# Nanobody variants against a Bacteroidota 7,8-dihydroneopterin aldolase

The target was 7,8-dihydroneopterin aldolase from Bacteroidota.

Target sequence: MKGKVALSGMAFYGYHGYYTEENKLGNHYTVDLEVETNFTKMDDELESTINYETLYTSTKEVMLKPLKLLETLAYLIAKKILQDNAAAIKVRVKVIKHQPPIGGLCESASAELELER

Starting nanobody, numbered sequentially along its chain: DVQLVESGGGLVQAGGSLRLSCAASGFTFSKYIMYWGRQAPGKGREWVSGIGGEEGLAAYASSVKGRFTISRDNAKNTLYLQMNNLKPEDTALYYCARFDENAENIEEGHYWGQGTQVTVSS

Computed backbone of the complex, before any changes:
Amino acid sequence: MKGKVALSGMAFYGYHGYYTEENKLGNHYTVDLEVETNFTKMDDELESTINYETLYTSTKEVMLKPLKLLETLAYLIAKKILQDNAAAIKVRVKVIKHQPPIGGLCESASAELELER
Amino acid sequence: DVQLVESGGGLVQAGGSLRLSCAASGFTFSKYIMYWGRQAPGKGREWVSGIGGEEGLAAYASSVKGRFTISRDNAKNTLYLQMNNLKPEDTALYYCARFDENAENIEEGHYWGQGTQVTVSS
């Protein structure tokens, strides 16, 4: 039996980006993630299910370290979720940078990818 | 010192295939995330595909998913990109890159090769 656990709208302030201005001034970020699991039994113990508090903590740890590329950031979040959660079989991550400095008015830029065990 | 040397580029007709290689030296290849990027004339750099060192998990940009396959041979210190069903919009300078997720300095976390040209004619 497969299940899904999702966290949407996790908000961060971070200093990621290819341009030096982004690394100095920072931006608002939103992270959405979706984790597929394989439930083998009806066991309601917190330790036997994916704990969304742990998903948030893992995401936060990656978001604290500035990186140049949104795709690298998304990859590392997905990788850490798979590493931290043996029950997770697939992770989809979207990282959204709000008001990116691209020379014109733009609401957001994002990277989305999926890792499968 | 770190070196990344790309090869396998060239001229190919639309619908054709190419296999890019990236020979790595000067570091423990299997410990690093590797990726391919590309830059077309008049456009910014575009991330294409990445692959983890230890677990070998691959991710792809939506524009190439289903057509391109990233792989690595850790015994040969080589990264590959198999490109199938090539389109004129795939024309670009393709470069491989090493990412050190443990680097203390954001600038030192990314290391890029010089690139190999891929040109797809219609």
């Amino acid at each position: 039996m497969k299940g899904k656990v999702a966290l949407s709208g996790m908000a961060f302030y971070g200093y990621h980006g290819y341009y030096t201005e982004e690394n100095k001034l920072g931006n608002h970020y939103t992270v959405d993630l979706e984790v597929e699991t394989n439930f083998t039994k009806m066991d309601d113990e917190l330790e036997s299910t994916i704990n969304y508090e742990t998903l948030y903590t893992s995401t936060k740890e990656v978001m604290l370290k500035p990186l140049k590329l949104l795709e690298t950031l998304a990859y590392l979040i997905a990788k850490k979720i798979l590493q931290d959660n043996a029950a997770a079989i697939k992770v989809r991550v979207k990282v959204i940078k709000h008001q990116p400095p691209i020379g014109g008015l733009c609401e957001s830029a994002s990277a989305e990818l999926e890792l499968e065990r | 010192d770190v070196q990344l040397v790309e090869s396998g580029g060239g001229l190919v007709q639309a619908g054709g295939s190419l296999r890019l290689s990236c020979a790595a030296s000067g570091f423990t290849f299997s410990k690093y995330i590797m990726y391919w990027g590309r830059q077309a004339p008049g456009k910014g750099r575009e991330w294409v595909s990445g692959i983890g060192g230890e677990e070998g998990l691959a991710a792809y940009a939506s524009s190439v998913k289903g057509r391109f396959t990233i792989s690595r041979d850790n015994a040969k210190n080589t990264l590959y990109l198999q490109m199938n069903n090539l389109k004129p919009e795939d024309t670009a300078l393709y470069y491989c890159a090493r990412f050190d997720e443990n680097a203390e300095n954001i600038e030192e976390g990314h290391y890029w090769g010089q690139g190999t040209q891929v040109t797809v004619s219609s």

All structures and effects on binding described here came from computation, and none was measured experimentally.

## Step 1. A58H

The CDR2 mutation A58H was predicted to be very harmful, and the starting design was kept. A58 had only grazed E114 and L115 in a strand of the target, and the histidine variant could not be placed with confidence. The loss of such marginal contacts would explain little, so a more plausible reading was that an imidazole ring needed more room than this position offered.

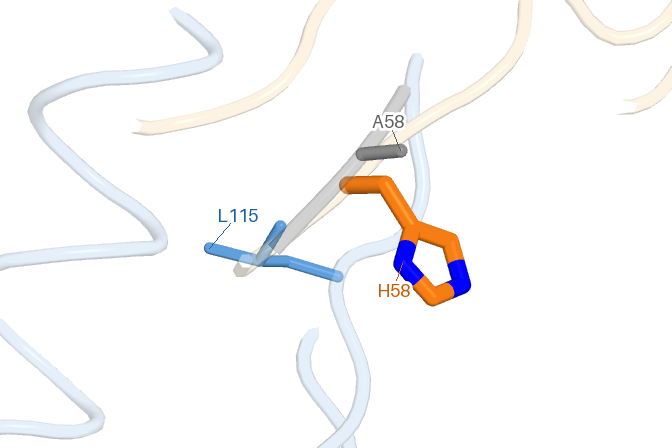
A58H beside target L115, with the old side chain in gray, the new one in orange and the target in blue. In every panel, a dashed line is a polar contact in that particular model; only those that persist from model to model count as bonds in the text.

## Step 2. I51L

With I51L, also in CDR2, the modelled interaction became much weaker, so isoleucine stayed. I51 had made only glancing contact with target Y75, and no reliable binding arrangement emerged with leucine. The contacts did not explain so large an effect. Since the two side chains differ in branching but not in size, isoleucine may have helped to maintain the shape of CDR2.

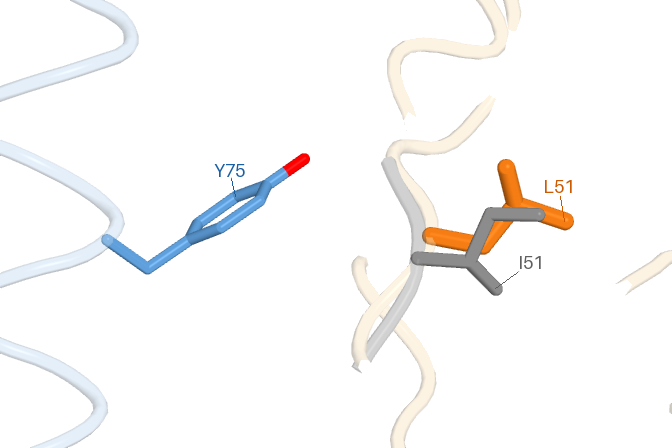
The I51L mutation, shown with target Y75.

## Step 3. G52I

The CDR2 variant G52I was predicted to bind far more weakly than the starting design and was discarded. The backbone of G52 had formed a hydrogen bond to Y75, on a target helix, whereas the variant had no dependable pose. Glycine allows a close approach of the main chain and unusual backbone angles, and a bulky, β-branched residue could have prevented either.

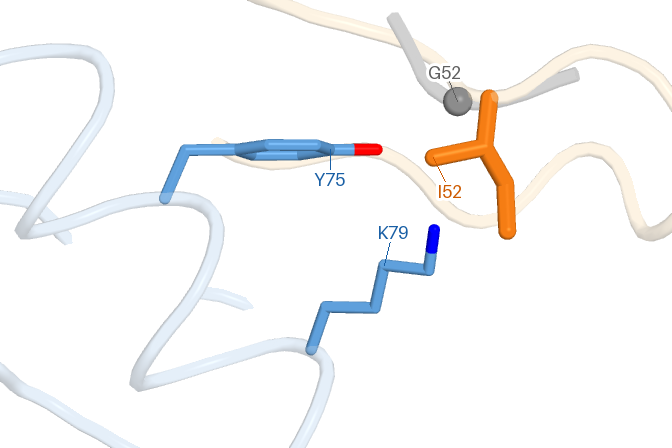
G52I in the vicinity of target Y75 and K79.

## Step 4. A59E

A59E, in CDR2, was greatly inferior by the score and was not retained. The methyl group of A59 had rested against target Y75 and L113, where a helix and a strand presented a largely hydrophobic surface. With glutamate, the complex could not be modelled confidently. A longer, charged side chain probably fitted poorly there, since burying a carboxylate without a partner is costly.

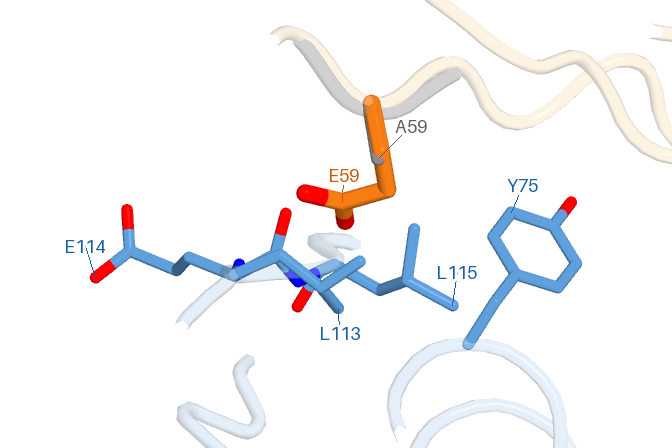
The A59E variant laid onto the earlier design's pose, with target Y75, L113, E114 and L115.

## Step 5. I106H

In CDR3, I106H was predicted to be harmful, leaving the starting sequence as the best design so far. I106 had lain against P66, L67 and K68 in a target loop, but the placement of the histidine variant was uncertain. Proline, leucine and the stem of lysine all offer aliphatic surface, which a flat, polar ring may have matched less well than isoleucine did.

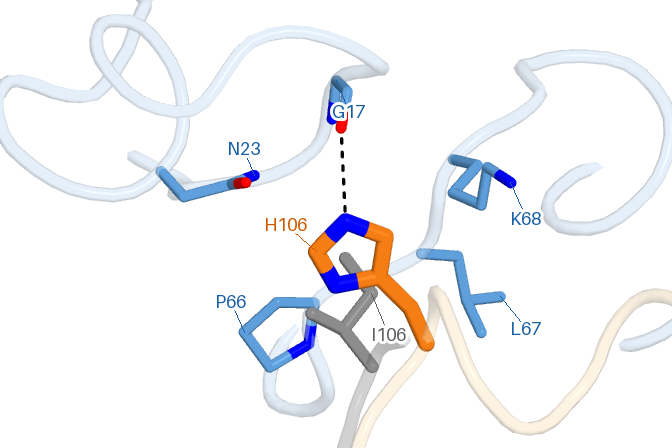
I106H among target G17, N23, P66, L67 and K68.

## Step 6. G109A

The modelled interaction became stronger with the CDR3 mutation G109A, which was carried forward into the best design so far. Neither glycine nor alanine made a persistent contact with the target, so the contacts did not account for the gain. One possibility was that alanine, which permits fewer backbone conformations, steadied CDR3 in a shape suited to binding.

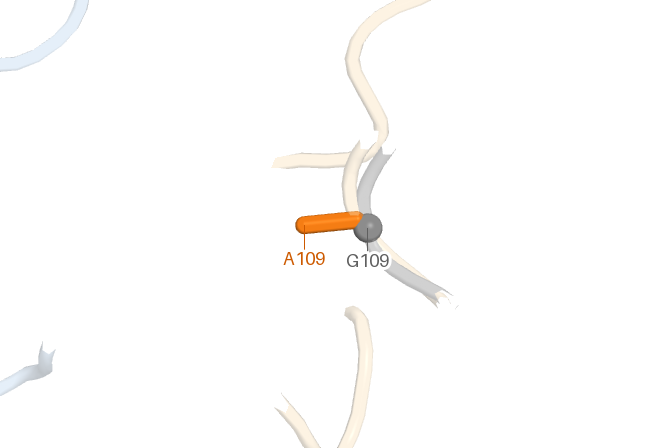
The G109A mutation, with no target residue near enough to be drawn.

## Step 7. L57F

Adding L57F in CDR2 gave a variant that was inferior by the score to the G109A design, and leucine was kept. L57 had formed a backbone hydrogen bond to target Y75 while its side chain leaned on target R117. Phenylalanine preserved the hydrogen bond but lay against target L82 and L115 instead, and binder E55 gained a salt bridge with target K79. These new contacts did not explain the decline, although the rigid ring may have fitted less comfortably than leucine.

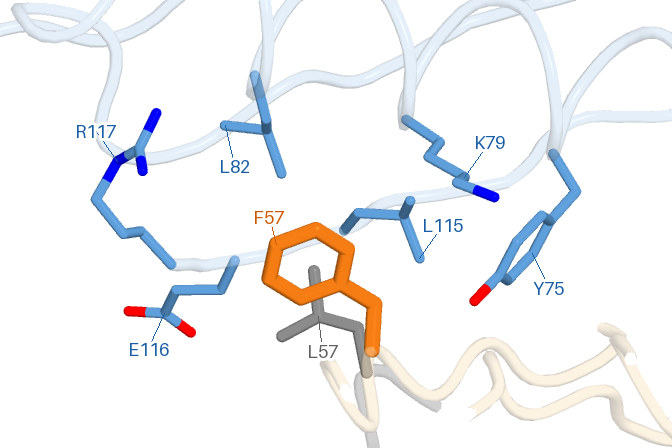
L57F with target Y75, K79, L82, L115 and R117.

## Step 8. I106W

I106W, in CDR3, was predicted to be severely harmful and was set aside. The packing of isoleucine against target P66, L67 and K68 gave way to a complex with no well-defined arrangement. Tryptophan offers ample nonpolar surface, but its indole was probably too large for the space beside this loop.

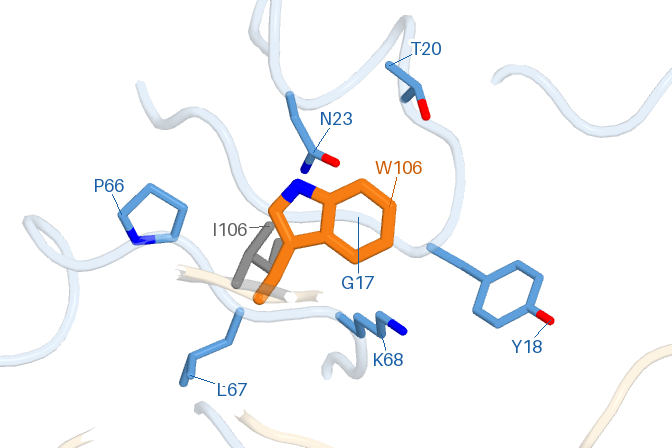
I106W surrounded by target G17, Y18, T20, N23, P66, L67 and K68.

## Step 9. I106E

The variant carrying I106E was predicted to bind much more weakly than the best design so far, which remained unchanged. No trustworthy pose was obtained to show what replaced the isoleucine contacts with target P66, L67 and K68. Although the nearby lysine offered a positive charge, any attraction was presumably too small to repay the loss of nonpolar packing and the partial dehydration of a carboxylate.

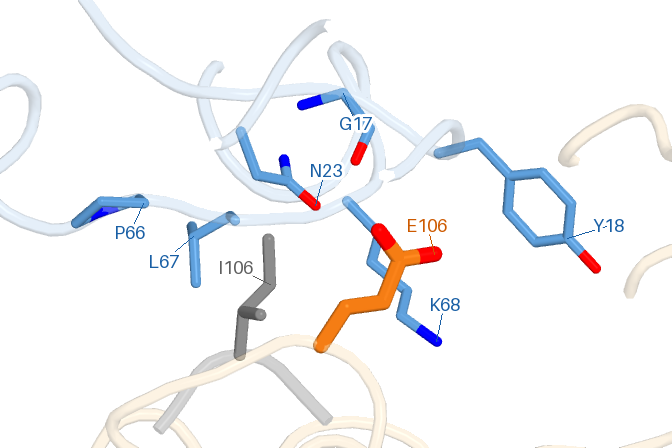
The I106E variant superimposed on the earlier design's pose, with target N23, P66, L67 and K68.

## Step 10. L57I

The CDR2 mutation L57I made the modelled interaction far weaker and was dropped. Leucine had combined a backbone hydrogen bond to target Y75 with packing against target R117, whereas the isoleucine variant could not be positioned reliably. Branching next to the main chain may have disturbed that backbone geometry. This would agree with the smaller penalty for phenylalanine, which lacks a β-branch and kept the hydrogen bond.

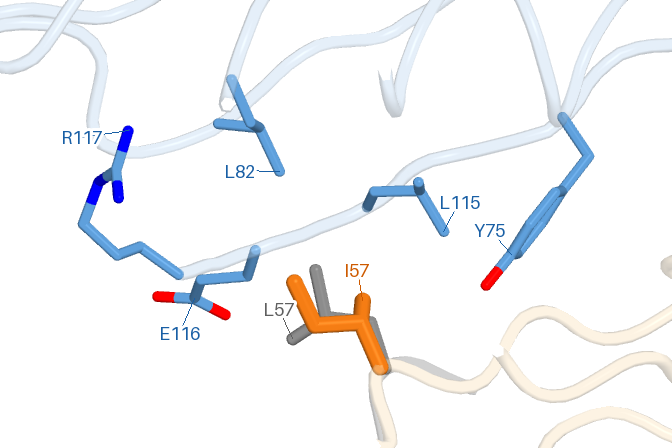
L57I alongside target Y75, L82, L115, E116 and R117.

## Step 11. E55R

Reversing a CDR2 charge through E55R was predicted to be very harmful, and glutamate was retained. E55 had only brushed target K79 in the best design so far, although the pair had formed a salt bridge in the starting complex. The arginine variant yielded no convincing pose. Repulsion from K79 was a likely contributor, since charges can interact without close packing.

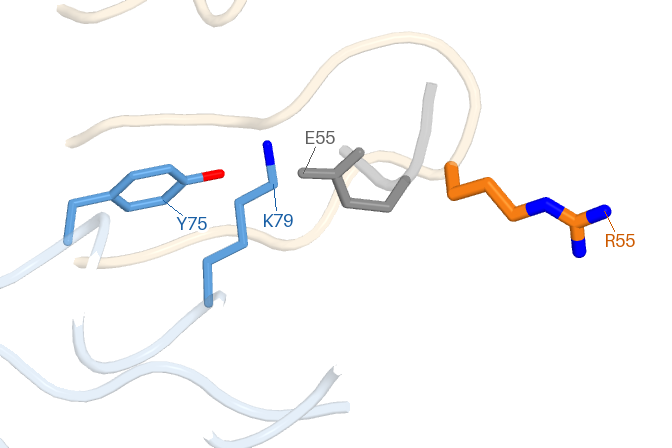
E55R near target Y75 and K79.

## Step 12. E107D

E107D, in CDR3, was predicted to be harmless but brought no clear benefit, so it was not adopted. Both glutamate and aspartate formed a salt bridge with target K68. The flexible lysine could apparently reach a carboxylate on either length of side chain, which suggested some geometric tolerance in this pairing.

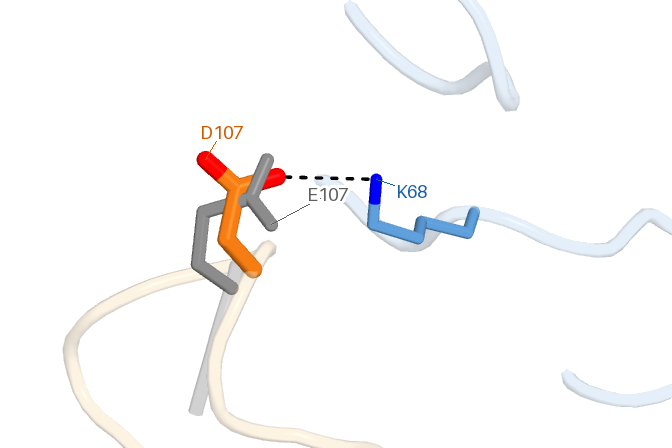
The E107D mutation and target K68.

## Step 13. I106Q

By the score, the CDR3 variant I106Q was inferior to the best design so far, and it was not kept. Glutamine preserved the packing against target P66, L67 and K68 and added hydrogen bonds to target N23 and the backbone of L67. Elsewhere, binder E55 gained a salt bridge with target K79, while binder E107 lost its bridge with target K68. The added hydrogen bonds may not have compensated for that loss and for removing an amide from water.

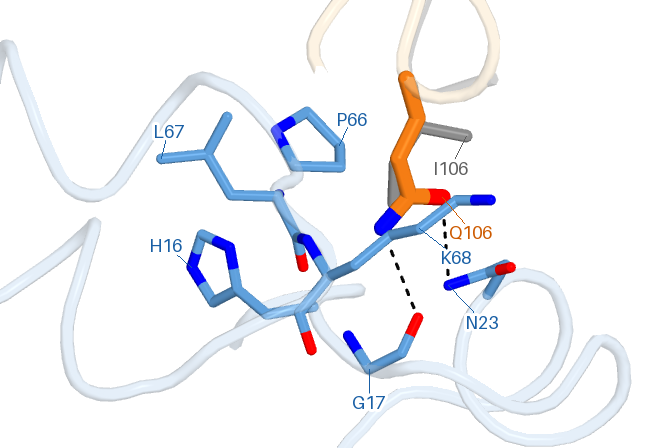
I106Q with target H16, G17, N23, P66, L67 and K68.

## Step 14. I106F

With I106F the modelled interaction became much weaker, and isoleucine again remained. The contacts with target P66, L67 and K68 could not be followed into the variant, whose placement was uncertain. Together with the tryptophan result, this suggested that hydrophobicity alone was insufficient at this CDR3 position. Both large aromatic residues fared worse than the smaller, more polar histidine and glutamine, pointing to a limit on size or shape.

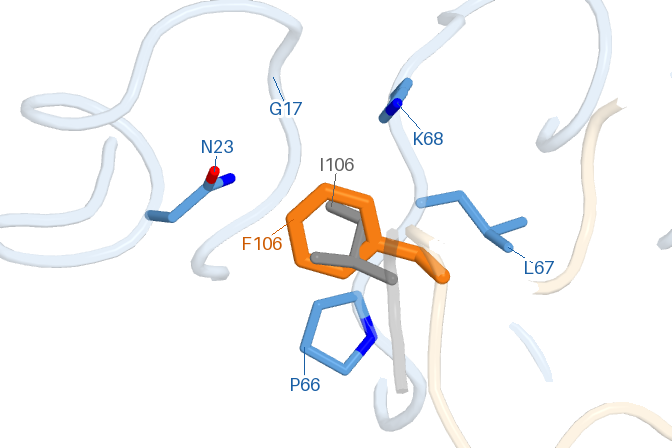
I106F next to target G17, N23, P66, L67 and K68.

## Step 15. I33Q

The CDR1 mutation I33Q was far inferior by the score and was rejected. I33 had rested on target Y75, the tyrosine also engaged by binder G52, L57 and A59. Glutamine left the complex without a confidently modelled structure. A flexible, polar side chain was probably a poor substitute for compact hydrocarbon against the aromatic ring.

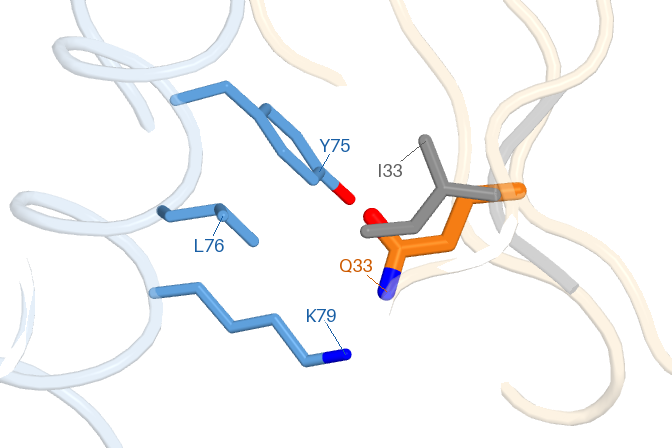
I33Q beside target Y75, L76 and K79.

## Step 16. F99L

The CDR3 variant F99L was predicted to bind more tightly, and the mutation joined G109A in the best design so far. Phenylalanine had contacted target L67, T72 and L76, while leucine kept only the helical residues T72 and L76. Binder Y35 gained packing against target T72, and binder H110 exchanged its contact with target L69 for a hydrogen bond to the backbone of target K68. The smaller side chain may have let its neighbours settle more favourably while still covering the nonpolar surface of the helix.

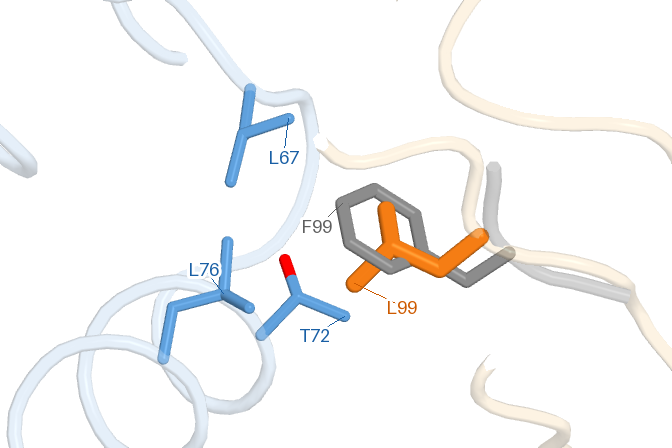
F99L with target L67, T72 and L76.

## Step 17. I33E

Introduced into CDR1 of the double mutant, I33E was predicted to be harmful and was not carried forward. Glutamate maintained the packing on target Y75, added a hydrogen bond to it, and both lay against target K79 and formed a salt bridge with it. However, binder E101 lost its backbone hydrogen bond to target K65. As with glutamine, polarity beside the tyrosine ring seemed costly. Pairing with K79 may have softened the penalty, although the two mutations were made in different backgrounds.

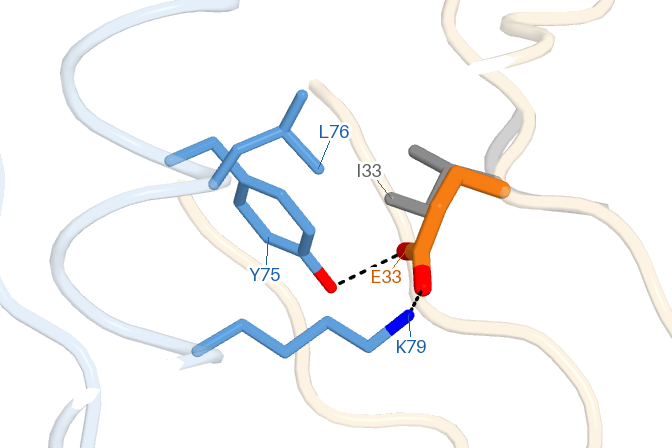
I33E shown with target Y75, L76 and K79.

## Step 18. Y35L

Y35L, in CDR1, made the modelled interaction much weaker than that of the best design so far, so tyrosine was kept. Y35 had packed against target L69 and T72, and no credible pose was found for the leucine variant. Leucine probably lacked the reach and broad, flat face needed to span this junction of loop and helix.

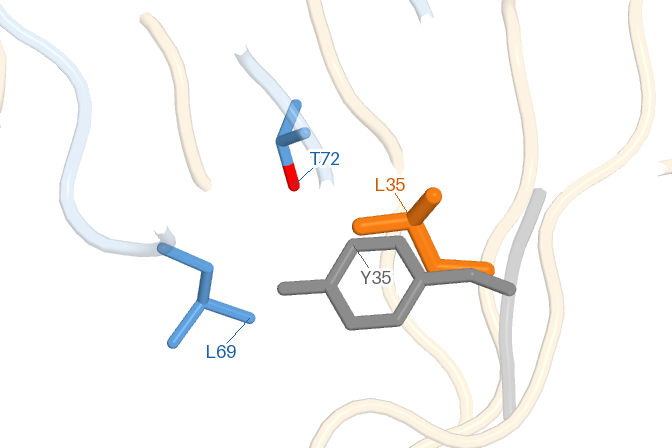
Y35L near target L69 and T72.

## The resulting design

The best design overall carried G109A and F99L, both in CDR3. It was predicted to bind far more tightly than the starting nanobody, and its interface was modelled with moderate confidence.

Final sequence: DVQLVESGGGLVQAGGSLRLSCAASGFTFSKYIMYWGRQAPGKGREWVSGIGGEEGLAAYASSVKGRFTISRDNAKNTLYLQMNNLKPEDTALYYCARLDENAENIEEAHYWGQGTQVTVSS

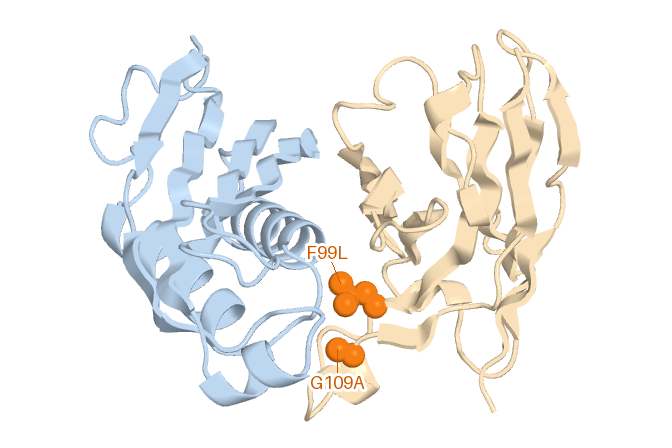
The whole final complex, with the target in pale blue, the binder in pale orange and the side chains that differ from the start as orange spheres.

## What the predictions favoured against this target

Around target Y75, the predictions favoured a close, mostly nonpolar fit, with isoleucine at binder position 33, glycine at 52, leucine at 57 and alanine at 59. Binder I51 and A58 were also sensitive despite making little contact. Near target L69, T72 and L76, the preferred size depended on position, with tyrosine favoured over leucine at binder 35 but leucine over phenylalanine at 99. Binder R45, W47, E101, H110 and W112 also contributed to the modelled interface, although their preferences were not tested.

At the target loop from P66 to K68, isoleucine at binder 106 was superior to every replacement tried, and either acidic residue served at 107. Alanine was preferred to glycine at binder 109, without any steady contact. The predictions argued against added bulk or altered branching in CDR2, a positive charge at binder 55 near target K79, and polar or aromatic replacements at 106. At both 33 and 106, they favoured aliphatic packing even over polar side chains that made additional hydrogen bonds.